The starting design is a 92-residue minibinder that rests its third and fourth helices against the target, the HNS binding protein from Autographiviridae.

Target: MNDLIKVCTAIHQDPKAFQSDYARKHAYHIAEAASRGLITCITMGLNRGKWFVTQAGLELVKTQQQ

Starting binder: SLKDKLIKLLKKYSKKDDENPGELAAAALFQFPDSEDLKNKIKDAVATFMTVIGEDDDKALKIVIRNIKDIMKSAGSKEAKKFAKDLDELLN

Backbone model:
């Protein structure tokens, strides 16, 4: 199981604040996901203070659907 | 430490000393972009920095530095390219 997919899945199910316990524990993979455009803090042009999955990240998460 | 070096570099380009790390990063980075796409990438980069700064994880911090470097190279101005070079030197 790819840890990056796990992190994107968790964020998709429950968006995480930047300094939540989840984000702190998974800081490396969150940094990787954000740098690759899989998650973003910007929705509808606004910073929401949380990480959300982008369309690219959602497509990655959907690779786990079986 | 790599964190201390990055903060010093952010102070250099923001020309600020007393701000919290997130505000230093924002001030240093937002002066360069000329498109909404780059501004949004900076917003995500600042958020990533805020997520990583509290951890002793140089691997995660190097990802942040590399991302910021790439954004500054895309911004393309002479000073942004100099900032990117300084950031690249931290990755040695």
């Amino acid at each position: 199981m790819n840890d990056l997919i796990k992190v994107c899945t968790a964020i998709h199910q429950d968006p995480k604040a930047f300094q939540s316990d989840y984000a702190r524990k998974h800081a490396y993979h969150i940094a990787e996901a954000a740098s690759r455009g899989l998650i973003t803090c910007i929705t509808m042009g606004l910073n929401r203070g949380k990480w959300f999955v982008t369309q690219a990240g959602l497509e990655l998460v959907k690779t786990q659907q079986q | 430490s790599l964190k201390d070096k990055l903060i010093k570099l952010l102070k250099k380009y923001s020309k600020k000393d007393d701000e919290n790390p997130g505000e230093l990063a924002a001030a240093a980075l937002f002066q360069f972009p000329d498109s909404e796409d780059l501004k949004n990438k900076i917003k995500d980069a600042v958020a990533t920095f805020m997520t990583v700064i509290g951890e002793d994880d140089d691997k995660a911090l190097k990802i942040v530095i590399r991302n910021i470097k790439d954004i500054m190279k895309s911004a393309g101005s002479k000073e942004a390219k100099k900032f990117a070079k300084d950031l690249d030197e931290l990755l040695n």

All structures and binding outcomes here come from computation, not measurement.

On the binder's third helix, D44 hydrogen-bonds to target T40 and C41, while T51 does so to target F18 and W51. On the fourth, K59, A60 and I63 gather around target Y28. Each round makes swaps in the current lead, the best binder so far. Residues belong to the binder unless marked as the target's.

Round 1. Could K to Q at position 43 weaken the interaction with the target?

Prediction: Unlikely; it should strengthen it. Glutamine keeps this third-helix position against target I42 and adds a hydrogen bond to target N47, which probably explains the gain. The swap is kept.

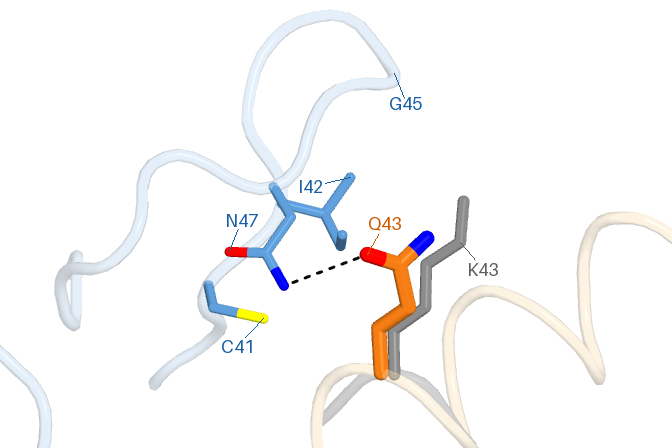
K to Q at position 43, old side chain gray and new orange, with target C41, I42 and N47 in blue. Only one of the repeated predictions is pictured each time, with dashes for its possible hydrogen bonds; the discussion ignores those that don't recur across predictions.

Round 2. Are D to S at position 44, D to E at 57, K to H at 59 and I to A at 63 likely to harm binding?

Prediction: Yes, likely very harmful. The variant cannot be placed reliably, so its contacts are unknown. Shorter side chains might forfeit D44's hydrogen bonds and I63's packing against target Y28, A31 and E32.

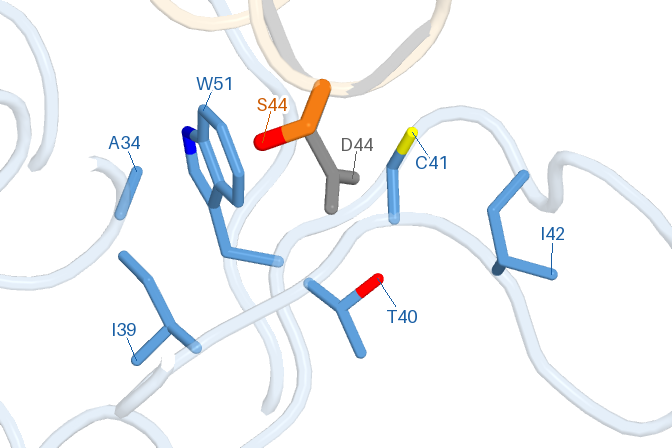
D to S at position 44, overlaid on the earlier pose near target T40 and C41.

Round 3. Good or bad for binding: A to K at position 47, E to D at 55, K to F at 59 and I to V at 63?

Prediction: Very bad. Lysine occupies alanine's third-helix site against target F18, C41 and W51, possibly crowding it. D55 only grazes target R24, V63 no longer reaches target E32, and hydrogen bonds to target N47 and Q19 disappear. No single swap can be blamed.

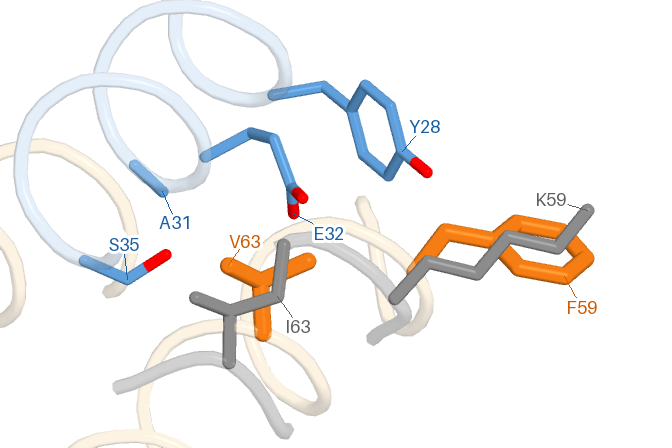
I to V at position 63 and K to F at 59, near target Y28, A31 and E32.

Round 4. Do D to Q at position 44, T to P at 48, A to I at 60 and I to V at 63 make a poorer binder than the current lead?

Prediction: Yes, a far poorer one. No dependable bound arrangement emerges. T48 normally lies against target A31 and W51, and proline could distort its helix, though the other swaps may contribute.

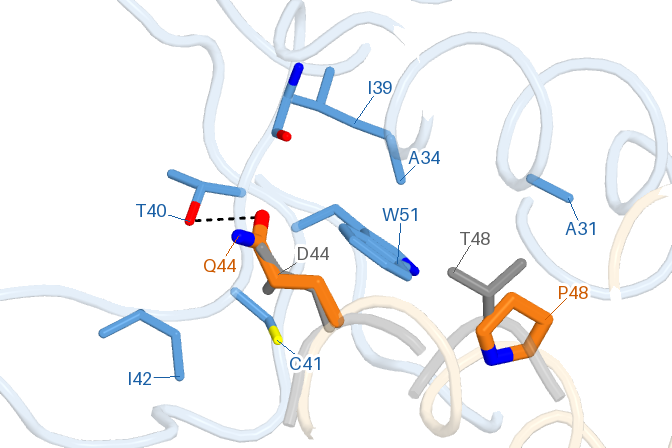
D to Q at position 44 and T to P at 48, near target A31, T40 and W51.

Round 5. Could E to R at position 55 weaken the interaction?

Prediction: Unlikely; it should stay similar. This loop residue trades packing against target R24 for a hydrogen bond to its backbone, apparently an even exchange. The lead is unchanged.

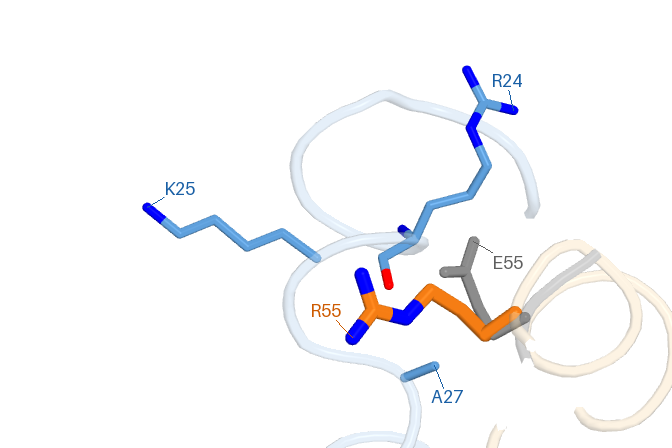
E to R at position 55, near target R24, K25 and A27.

Round 6. Is A to G at position 47 likely to harm binding?

Prediction: No, likely beneficial. Alanine presses against target F18, C41 and W51, whereas glycine merely brushes the two aromatic residues. Removing the methyl group may let the helix settle better, since Q43 now also packs against target N47. Glycine joins the lead.

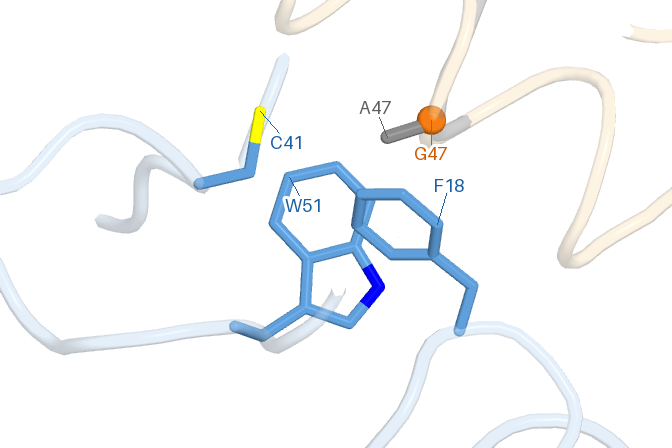
A to G at position 47, facing target F18, C41 and W51.

Round 7. Good or bad for binding: N to L at position 40, G to R at 47, D to E at 57 and K to A at 59?

Prediction: Very bad. Arginine lies against target F18, C41 and W51, while Q43 loses target I42 and N47 and meets target T43 instead. Bulk at 47 may displace the helix, although this round does not isolate it.

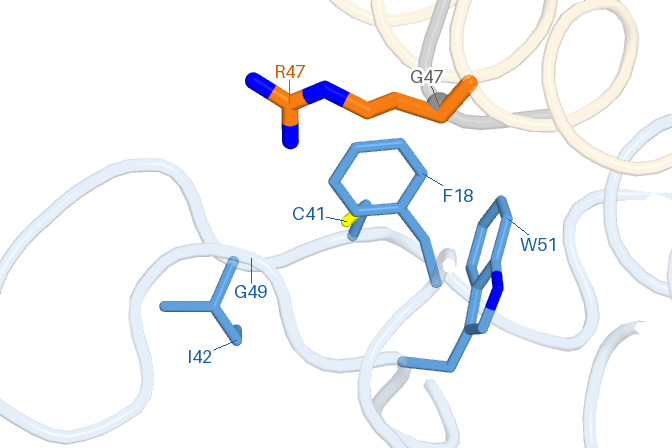
G to R at position 47, facing target F18, C41 and W51.

Round 8. Does E to Q at position 55 make a poorer binder than the current lead?

Prediction: No, an equivalent one. Glutamine loses the lead's salt bridge to target R24 but still rests against it, suggesting the charge matters little. The swap is not adopted.

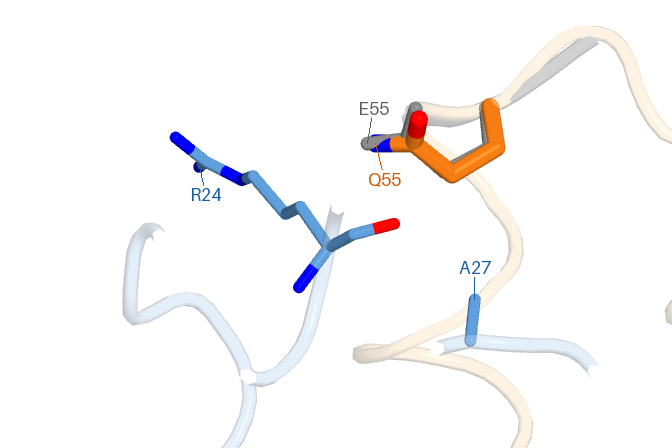
E to Q at position 55, beside target R24 and A27.

Round 9. Could D to N at position 44 weaken the interaction?

Prediction: Unlikely; it should stay similar. Asparagine, neutral but similarly shaped, preserves the hydrogen bonds to target T40 and the backbone of target C41. The lead keeps aspartate.

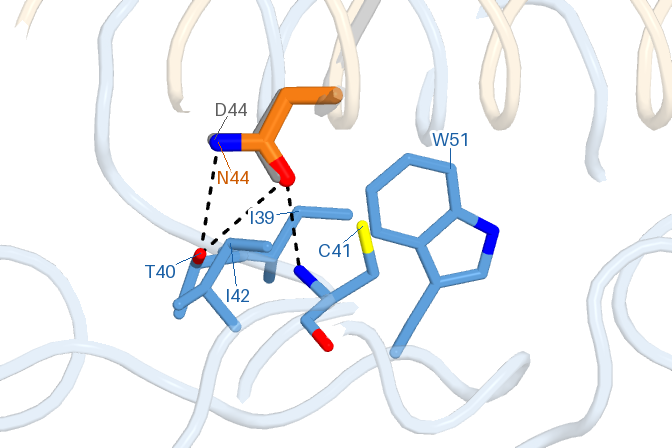
D to N at position 44, beside target T40 and C41.

Round 10. Are D to N at position 44, E to Q at 55, N to T at 67 and D to E at 88 likely to harm binding?

Prediction: No, likely beneficial. N44 keeps its hydrogen bonds, and Q55 keeps its packing without the salt bridge. Fourth-helix position 67 still grazes target S35, and fifth-helix position 88 stays off the interface. The contacts do not explain the gain. All four swaps carry forward.

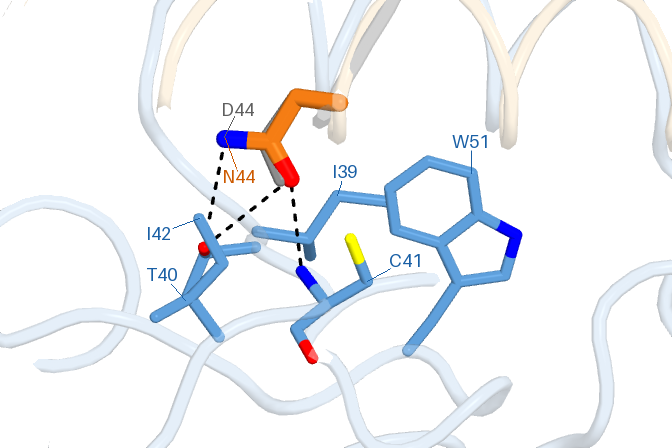
D to N at position 44, with target T40, C41 and W51.

Round 11. Good or bad for binding: K to G at position 15, N to D at 20, Q to K at 43 and G to A at 47?

Prediction: Very bad. Lysine loses the hydrogen bond to target N47, and alanine again presses against target F18, C41 and W51. Undoing two earlier gains is the likely cause, though the loop swaps at 15 and 20, off the interface, could contribute.

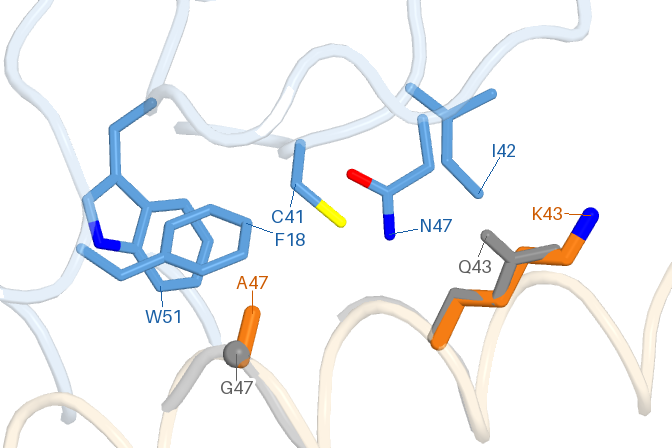
Q to K at position 43 and G to A at 47, near target F18, N47 and W51.

Round 12. Does I to M at position 68 make a poorer binder than the current lead?

Prediction: No, an equivalent one. Neither hydrophobic side chain makes lasting contact with the target from this fourth-helix site. Isoleucine stays.

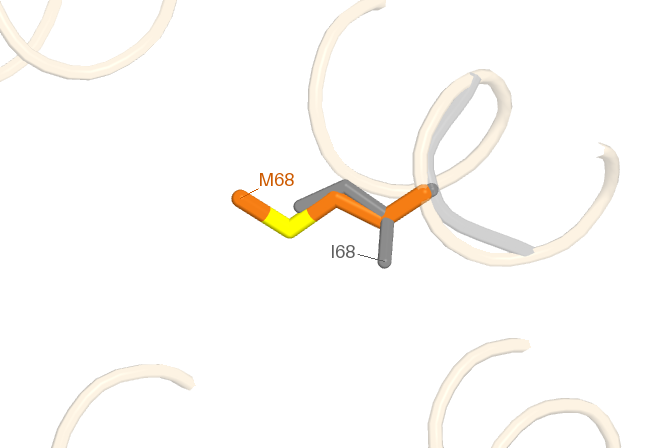
I to M at position 68, with no target residue close enough to draw.

Round 13. Could I to L at position 53, D to E at 57, K to L at 59 and A to L at 60 weaken the interaction?

Prediction: Yes, it likely weakens it greatly. L59 still meets target Y28, but L60 loses alanine's contact there, perhaps because it is too large to fit. T51 also loses its hydrogen bond to target F18, and I63 its packing against target E32. The swaps' effects cannot be separated.

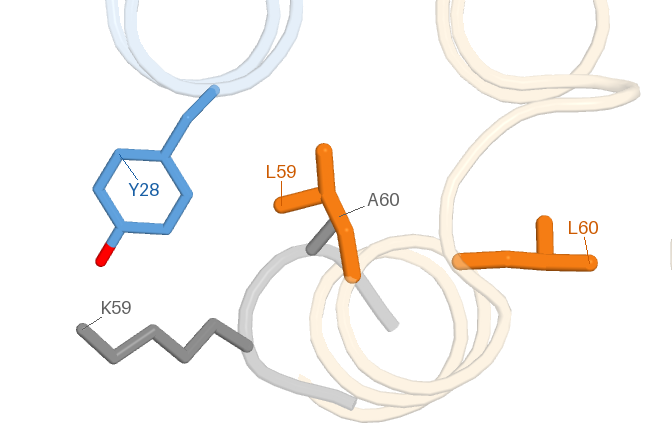
A to L at position 60 and K to L at 59 near target Y28, with the old binder overlaid on the new pose.

Round 14. Is I to L at position 63 likely to harm binding?

Prediction: Yes, likely harmful. Leucine retains target A31 and E32 but loses target Y28, and V52 slips off target A27. The two side chains are the same size, so where they branch appears to matter.

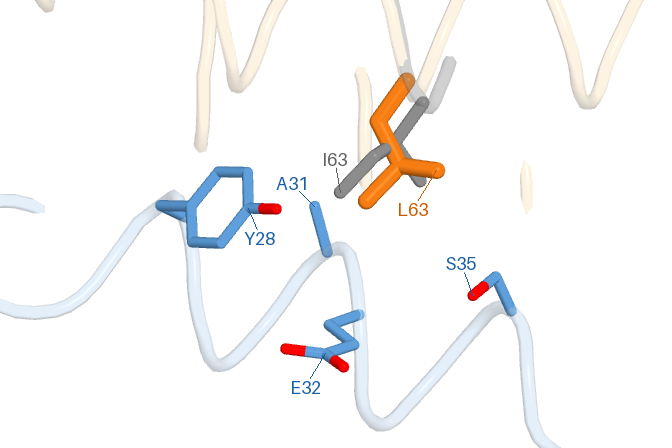
I to L at position 63, near target Y28, A31 and E32.

Round 15. Good or bad for binding: P to A at position 33?

Prediction: Neither good nor bad. This loop position remains off the interface. V52 again loses target A27, suggesting that contact alone counts for little. Proline stays.

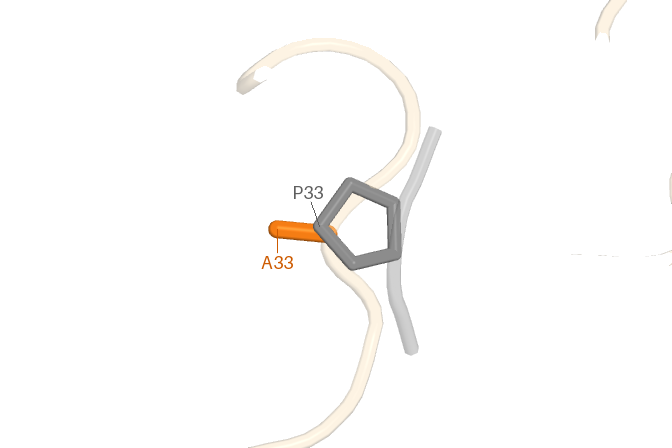
P to A at position 33, with no target residue nearby.

Round 16. Does S to A at position 77 make a poorer binder than the current lead?

Prediction: No, an equivalent one. Neither residue engages the target from this loop, so removing the hydroxyl costs no interface contact. The lead stands.

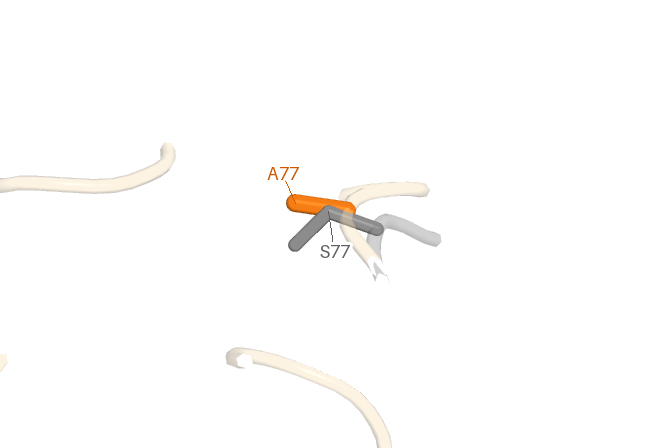
S to A at position 77, with no target residue in view.

The best design overall comes from round 10 and is predicted to bind far better than the start, with a confidently modelled interface. It carries Q43, N44, G47, Q55, T67 and E88.

Final binder: SLKDKLIKLLKKYSKKDDENPGELAAAALFQFPDSEDLKNKIQNAVGTFMTVIGQDDDKALKIVIRTIKDIMKSAGSKEAKKFAKDLEELLN

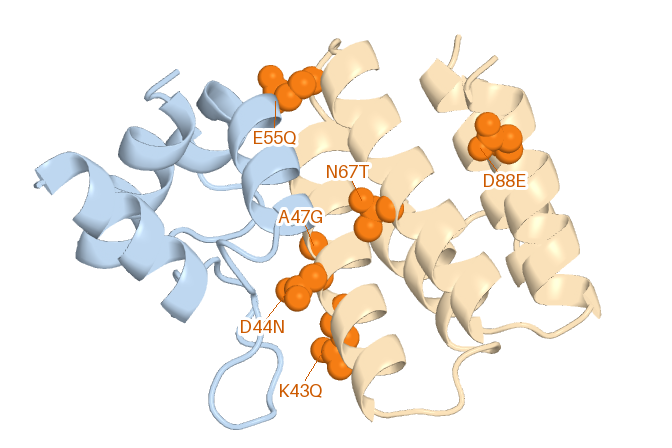
The final complex, target pale blue and binder pale orange, with side chains changed from the start as orange spheres.

Against this target, the predictions favor a third helix rich in hydrogen bonds: glutamine at 43 for target N47, and asparagine or aspartate at 44 for target T40 and C41. Glycine is preferred at 47, facing target F18 and W51. T48 packs against target A31 and W51, T51 bonds to target F18 and W51, and the backbone of M50 bonds to target Q19, though none of these three is tested alone.

Around target Y28, the favored arrangement is K59, a small A60 and isoleucine rather than leucine at 63. Position 55, beside target R24, tolerates long polar side chains of either charge or none. The predictions discourage long, positively charged side chains at 47, proline at 48 and bulk at 60, though each of those warnings rests on rounds with several swaps.